Interviewer: How does an antibody grip a patch made mostly of loops, where acidic and basic side chains sit among prolines? That is the problem on this flavin reductase from Virgisporangium.

The target: MPEQAPPEHTPRRPDWICRDCQEPWPCPTRQAMLLDERRDQPVAVVLYLAGCYQEASTQLTDLGPDAVYDRMFGWLGARSK

The starting antibody Fv, numbered sequentially along each chain: VH: EVQLVESGGGLVQPGGSLRLSCAASGFTFSSYQMHWVRQAPGKGLEWVASIFANVDYTSYADSVKGRFTISADTSKNTAYLQMNSLRAEDTAVYYCARESKERDPRTRIILIKMDYWGQGTLVTVSS VL: DIQMTQSPSSLSASVGDRVTITCRASQSIFLSLAWYQQKPGKAPKLLIYSASYLQSGVPSRFSGSRSGTDFTLTISSLQPEDFATYYCQQLYDEPVTFGQGTKVEIK

The predicted pose of the binder on its target:
Amino acid sequence: MPEQAPPEHTPRRPDWICRDCQEPWPCPTRQAMLLDERRDQPVAVVLYLAGCYQEASTQLTDLGPDAVYDRMFGWLGARSK
Amino acid sequence: EVQLVESGGGLVQPGGSLRLSCAASGFTFSSYQMHWVRQAPGKGLEWVASIFANVDYTSYADSVKGRFTISADTSKNTAYLQMNSLRAEDTAVYYCARESKERDPRTRIILIKMDYWGQGTLVTVSS
Amino acid sequence: DIQMTQSPSSLSASVGDRVTITCRASQSIFLSLAWYQQKPGKAPKLLIYSASYLQSGVPSRFSGSRSGTDFTLTISSLQPEDFATYYCQQLYDEPVTFGQGTKVEIK
């Protein structure tokens, strides 16, 4: 029988809540998935998150642009143990 | 006291147009995602459209795309549904509803609900 | 589109009975399911949100549960005022979709 595909942890619009855990997106699970992908495709991950930042900045207007930036990118840098 | 009051329903011929209003009181409606949901006589509920007016976000069911336009006037605390090219299958009671969110302070989980609904306004499309 | 399959379509029960209504999603929707009560000529009223959370002002005889993509609304002891039609609704993804409804009649 077919294996159930793992949840993709994609964001709802316009609130950017993760569909598969209902935490603010990117949720911890999605961050781990993207950090794993970054090992092989670092430019692709950054470009993907840049697109998310651009869209989210138009929708999360109750946050300042620094807060949206930190949310989309802040976990990439010193997030390793 | 949160209230939603729909108006603008009536009898219209196929191909005609109608504009529904959803007047909100007791809250600032532009801070919430607002939905239109309809119910054909004797049938179930069908989502039609939503708007988050603070960010000009709109979305539509496929059955109404290109014919219906959701909009808002934040100064009047009111959402609108402009319905064009009406068909017999658009006959229904049209409700507006508020979507709100509740964060559990012990977890990161954000709970989503449509907690308040208006009384509905009847649209009849009949030749 | 996510299909919500609700069963039964109708039931009759006596005051005091335990009533169970089920709703199955065509795919995973996590906890993003709500239950509504609708009486004739009235708007839907929210009972349960996020599968199992009771809305303020709703009697504690109403409860919701989830097993995978199967969701259950339970009325532990049916009261005369519980005569109504009940709908499930998913809020996981657009289009927002509802079950077909369950009419509960008091014997």

Designer: It has to match alternating charges while covering the nonpolar spots between them. All structures and outcomes here are computed, not measured, and may be mistaken.

Interviewer: Heavy-chain Val55 rests against target Gln59 and Thr61, while heavy-chain Arg106 has no lasting contact. With V55T and R106E, would the binder hold on more firmly?

Designer: Yes, more firmly, the prediction says, so this variant becomes the reference. Thr55 keeps Gln59, Glu106 stays clear, and heavy-chain Gln33 reaches target Pro14. Threonine may suit that polar edge, but neither replacement is isolated.

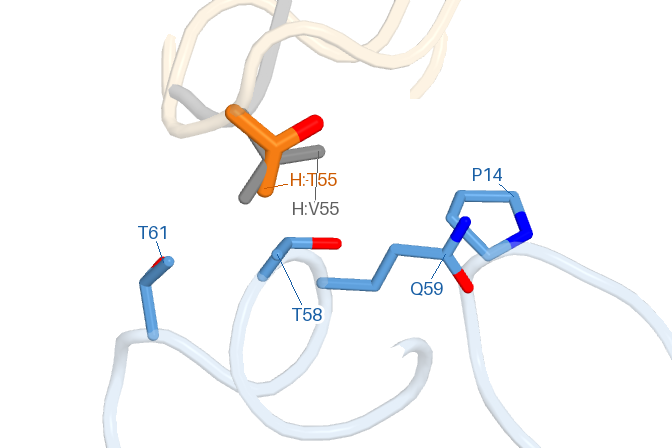
Heavy-chain V55T near target Gln59 and Thr61, with the old side chain gray, the new orange and target residues blue. Only one of the repeated predictions is pictured each time, with dashes for its possible hydrogen bonds; only those that persist from model to model count as bonds in the text.

Interviewer: Heavy-chain Asp56 grazes target Thr58, and light-chain Asp93 forms a salt bridge with target Arg19. Do D56L and D93Y improve binding?

Designer: No, predicted binding is far worse, with no reliable placement. Both acids disappear together, so either loss could be responsible.

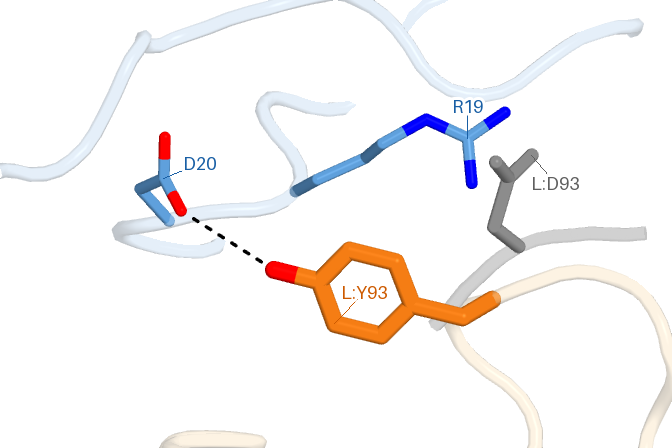
Light-chain D93Y near target Arg19 and Asp20.

Interviewer: Heavy-chain Ile112 lies against target Arg12 and Ile17. Is I112P worth pursuing?

Designer: No, it is predicted to bind worse. Pro112 makes no stable contact, and the binder sits differently. Proline probably sacrifices nonpolar reach and constrains the loop.

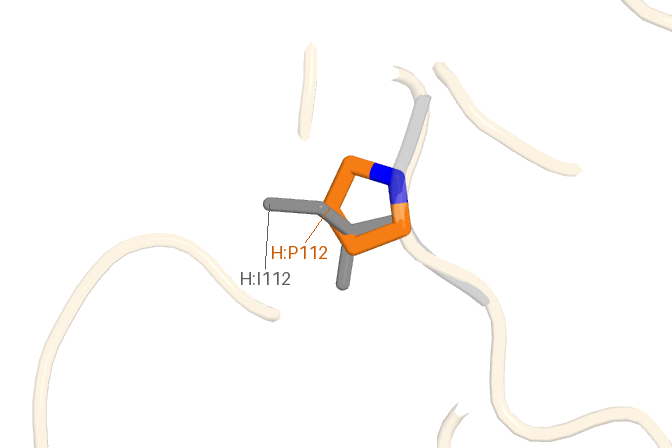
Heavy-chain I112P, with the old binder laid onto the new pose.

Interviewer: Light-chain Phe30 covers target Asp20, Cys21 and Gln22, and light-chain Glu94 brushes target Arg13. How do F30Y and E94W affect recognition?

Designer: Modelled recognition suffers badly. Tyr30 covers the same residues, and Trp94 hydrogen-bonds to the Arg13 backbone. Those contacts don't explain the drop, though trading an acid for a bulky ring near arginine could be costly.

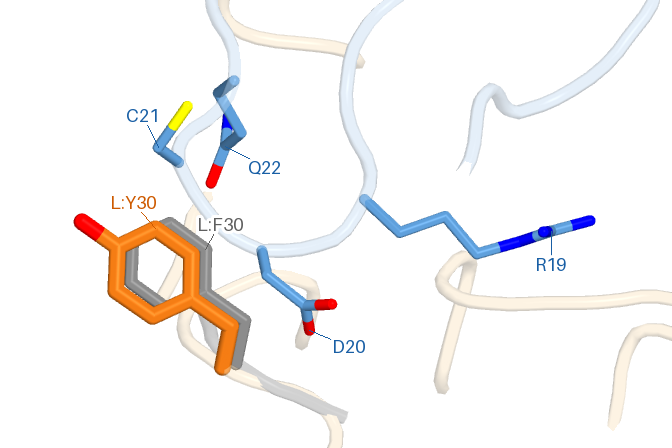
Light-chain F30Y beside target Asp20, Cys21 and Gln22.

Interviewer: With light-chain F30Y alone, over that same stretch, would the grip be firmer?

Designer: No, about as firm as before in the prediction. The contacts persist, so the hydroxyl seems harmless, which points to E94W in the previous variant.

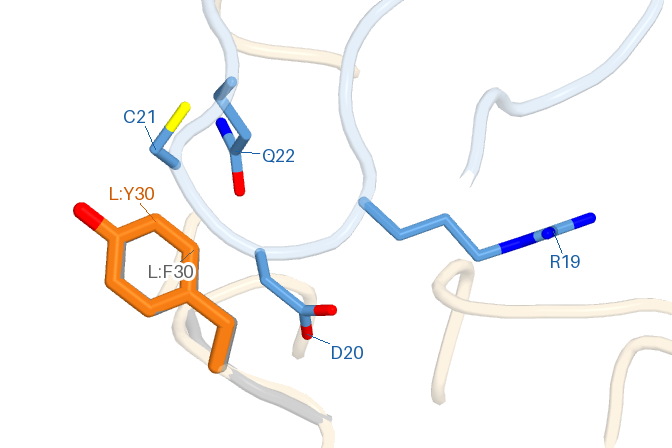
Light-chain F30Y alone, with target Arg19 through Gln22.

Interviewer: Light-chain Ser32 hydrogen-bonds to target Gln22. Does S32D raise binding?

Designer: No, computed binding falls sharply, and the docking becomes uncertain. A larger, charged group may fit poorly where a small hydroxyl meets the glutamine.

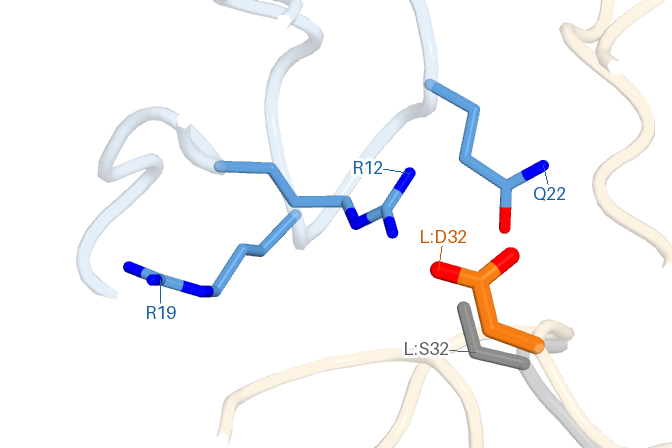
Light-chain S32D laid onto the earlier pose, near target Arg12, Arg19 and Gln22.

Interviewer: Heavy-chain Tyr57 leans on target Arg13 and Pro14, while light-chain Ser28 has no regular partner. Is Y57L with S28D worth pursuing?

Designer: No, predicted binding is far worse, and no dependable arrangement emerges. I suspect the lost ring, since aromatics stack well on proline and arginine, but S28D could contribute.

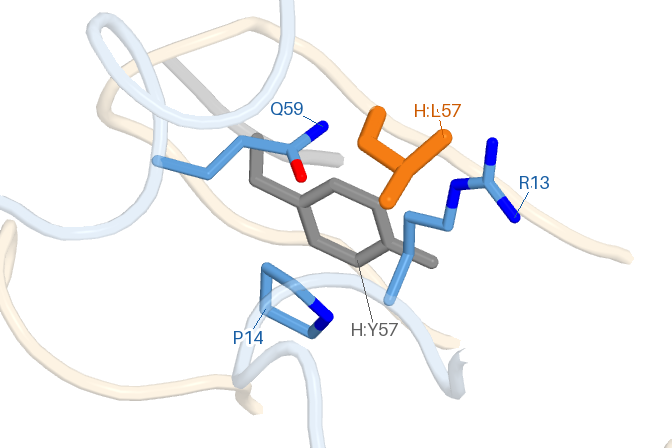
Heavy-chain Y57L near target Arg13, Pro14 and Gln59.

Interviewer: Heavy-chain Ile109 sits against target Gln22. What does I109S do to recognition?

Designer: It suffers greatly in the model. Ser109 only skims Cys21, Gln22 and Glu23. Heavy-chain Lys101 loses its salt bridge to target Asp15, and heavy-chain Ile110 loses a hydrogen bond to Gln22. Serine may be too small to brace this loop.

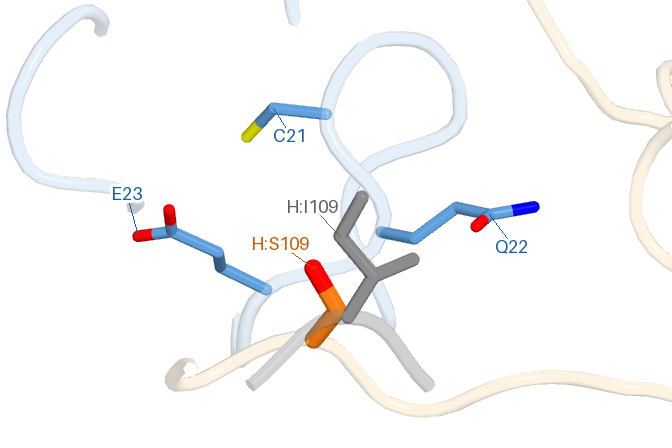
Heavy-chain I109S beside target Cys21, Gln22 and Glu23.

Interviewer: Heavy-chain Ile110 touches target Ile17 and Pro24 and pairs backbones with Gln22. Light-chain Tyr92 hydrogen-bonds to target Arg19 and Asp20. Would I110F with Y92F hold more firmly?

Designer: No, far less firmly by prediction, with no trustworthy pose. A rigid ring may crowd position 110, or the lost hydroxyl may matter; this variant can't separate them.

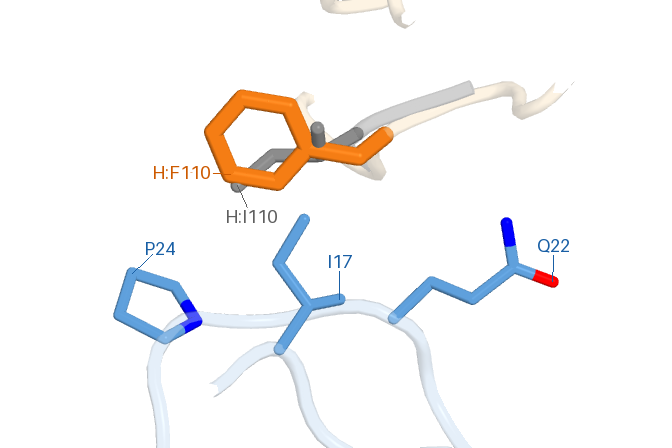
Heavy-chain I110F near target Ile17, Gln22 and Pro24.

Interviewer: Heavy-chain Phe52 contacts target Pro14, and heavy-chain Ile109 still meets Gln22. Do F52K and I109R improve binding?

Designer: Yes, predicted binding goes up, and this is the new reference. Lys52 keeps Pro14, adds a salt bridge to Asp15 and hydrogen-bonds to the Gln59 backbone. Arg109 both touches and hydrogen-bonds to Gln22. Long side chains with polar tips plausibly preserve packing while adding bonds, though the credit can't be divided.

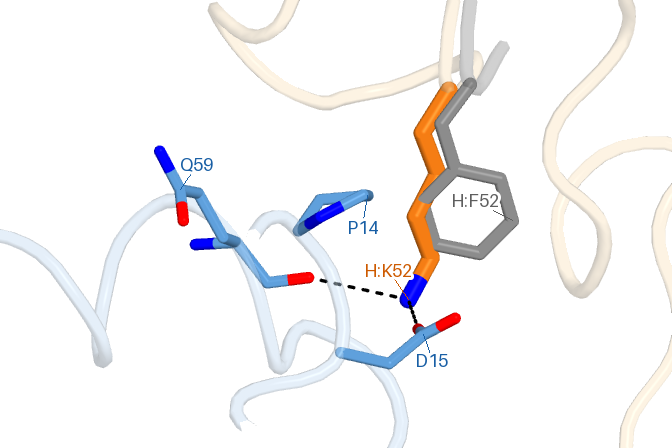
Heavy-chain F52K with target Pro14, Asp15 and Gln59.

Interviewer: Heavy-chain Arg108 forms a salt bridge with target Glu23, and heavy-chain Ile110 retains Ile17, Pro24 and Gln22. Is R108K with I110R worth pursuing?

Designer: Not for binding; the prediction is about unchanged. Lys108 touches Glu23 without the bridge, while Arg110 preserves the packing and backbone pairing. Its flexible stem apparently substitutes for isoleucine.

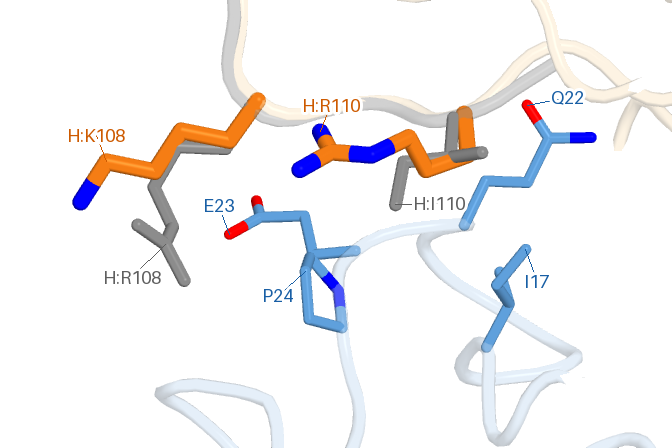
Heavy-chain R108K and I110R with target Ile17, Gln22, Glu23 and Pro24.

Interviewer: Light-chain Tyr92 still bonds to target Arg19 and Asp20. How does Y92N affect recognition?

Designer: Predicted recognition looks essentially the same. Asn92 touches Arg19 but loses both bonds, and the heavy-chain Lys52 bridge and Arg109 hydrogen bond also go. These bonds seem dispensable here, which shifts suspicion for the earlier pair toward I110F.

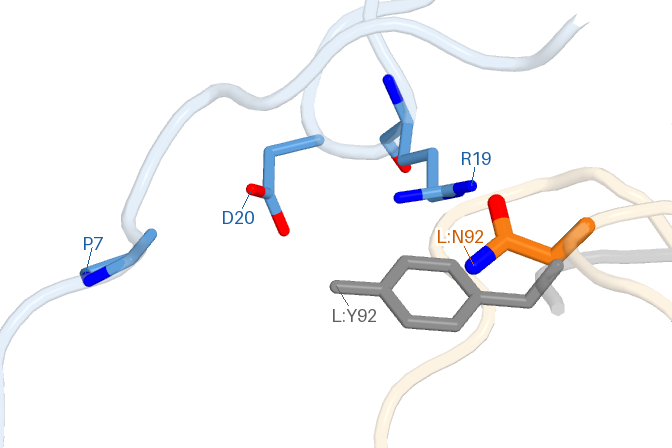
Light-chain Y92N near target Arg19 and Asp20.

Interviewer: Heavy-chain Tyr57 now spans target Arg13, Pro14 and Gln59. Would Y57A give a firmer hold?

Designer: No, the expected hold is far weaker, and the binder finds no convincing position. A methyl group presumably can't replace that broad surface.

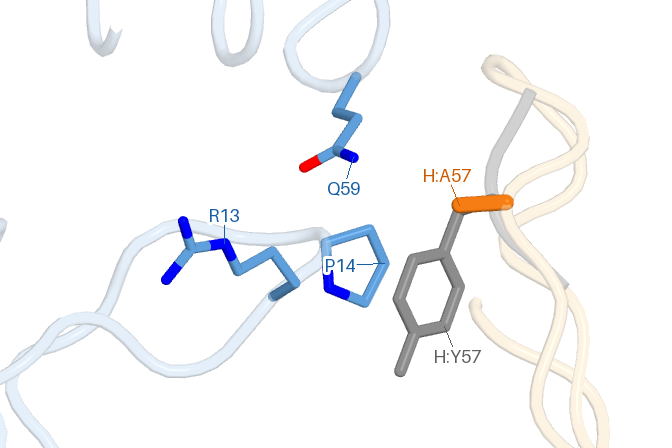
Heavy-chain Y57A laid onto the earlier pose, with target Arg13, Pro14 and Gln59.

Interviewer: Heavy-chain Lys52 engages target Pro14, Asp15 and Gln59, and light-chain Phe30 now touches Asp20. Do K52N and F30Y raise binding?

Designer: No, computed binding is far worse. Tyr30 gains a hydrogen bond to Asp20, but Asn52 keeps only Pro14, and light-chain Leu91 loses its backbone bond to target Arg12. Since F30Y alone is neutral on the earlier reference, the likelier cause is asparagine, lacking both lysine's reach and phenylalanine's surface.

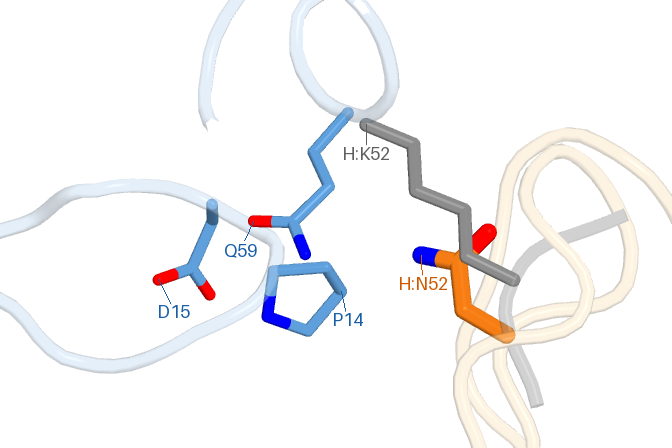
Heavy-chain K52N near target Pro14, Asp15 and Gln59.

Interviewer: Heavy-chain Asp56 now hydrogen-bonds to target Thr58. Heavy-chain Lys101 touches target Ile17 and bridges to Asp15. Is D56E with K101G worth pursuing?

Designer: Not for binding, which is predicted to stay about level. Neither new residue keeps a contact. Perhaps heavy-chain Lys52 supplies enough positive charge for Asp15.

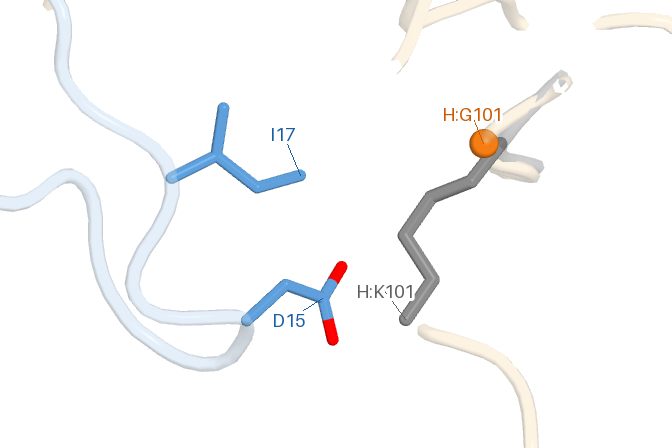
Heavy-chain K101G near target Asp15 and Ile17.

Interviewer: Heavy-chain Thr55 rests on target Gln59, and light-chain Asp93 pairs with Arg19. What do T55S and D93F do to recognition?

Designer: It looks essentially the same in the model. Ser55 only brushes the target, and Phe93 lies against Arg19, perhaps making up for the salt bridge. That tolerance for a ring casts suspicion on D56L in the earlier pair, without proving it.

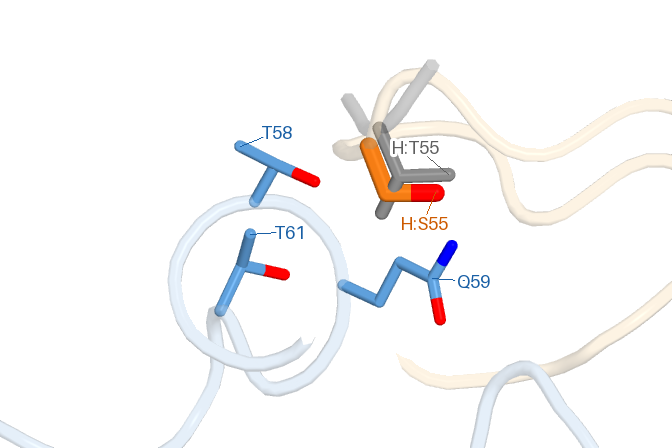
Heavy-chain T55S near target Thr58, Gln59 and Thr61.

Interviewer: Back to heavy-chain Tyr57, over target Arg13, Pro14 and Gln59. Would Y57K hold more firmly?

Designer: No, far less firmly by prediction, with no credible docking. Lysine may be repelled by Arg13, but what it shares with leucine and alanine is the missing ring.

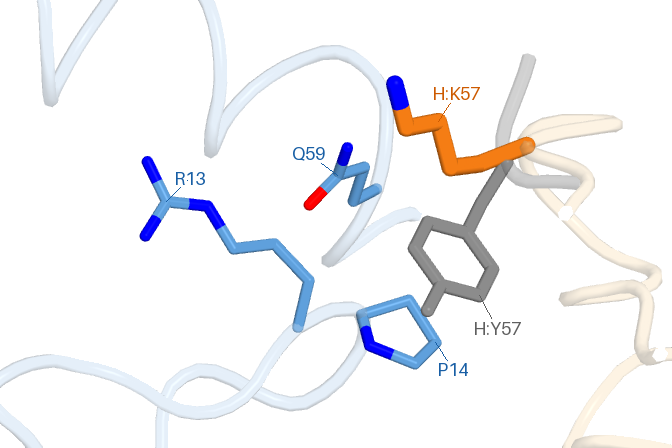
Heavy-chain Y57K laid onto the earlier pose, with target Arg13, Pro14 and Gln59.

Interviewer: Light-chain Pro95 has no consistent contact with the target. Does P95K improve binding?

Designer: Yes, predicted binding goes up, making this the reference. Lys95 stays clear too, but neighbouring Glu94 now settles against target Arg12 and Arg13 and hydrogen-bonds to the Arg13 backbone. Removing proline probably frees the loop to approach.

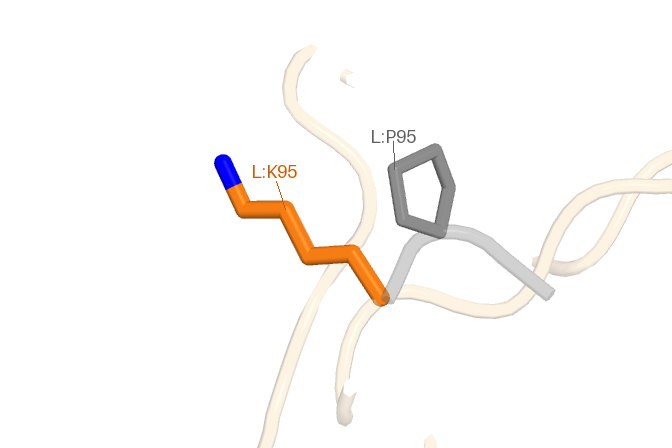
Light-chain P95K, with no target residue close enough to draw.

Interviewer: Which design is best overall?

Designer: That one, carrying heavy-chain F52K, V55T, R106E and I109R with light-chain P95K. Its predicted binding is far better than the start's, and its interface is modelled with confidence.

Its sequence: VH: EVQLVESGGGLVQPGGSLRLSCAASGFTFSSYQMHWVRQAPGKGLEWVASIKANTDYTSYADSVKGRFTISADTSKNTAYLQMNSLRAEDTAVYYCARESKERDPETRRILIKMDYWGQGTLVTVSS VL: DIQMTQSPSSLSASVGDRVTITCRASQSIFLSLAWYQQKPGKAPKLLIYSASYLQSGVPSRFSGSRSGTDFTLTISSLQPEDFATYYCQQLYDEKVTFGQGTKVEIK

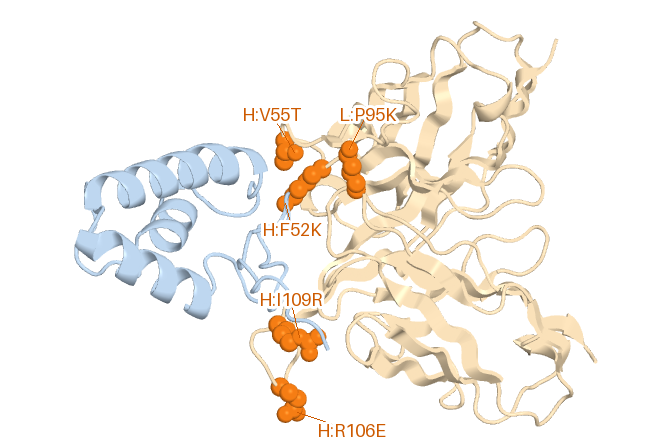
The final complex, target pale blue and binder pale orange, with side chains that differ from the start as orange spheres.

Interviewer: What does this target want from a binder?

Designer: The predictions favor an aromatic ring at heavy-chain 57 over target Arg13 and Pro14, and lysine at heavy-chain 52 reaching toward Asp15. They favor substantial side chains along the heavy-chain loop: arginine at 109 against target Gln22, isoleucine or arginine at 110 over Ile17 and Pro24, and isoleucine at 112 against Arg12. On the light chain, they favor a small serine at 32, glutamate at 94 beside the target's arginines, and lysine over proline at 95.

Heavy-chain 101 and 108 and light-chain 30, 92 and 93 look more forgiving. The predictions argue against losing the heavy-chain Tyr57 ring, shrinking heavy-chain 52 or 109, and placing proline at heavy-chain 112 or aspartate at light-chain 32. Less certainly, they disfavor leucine at heavy-chain 56 and bulky rings at heavy-chain 110 or light-chain 94.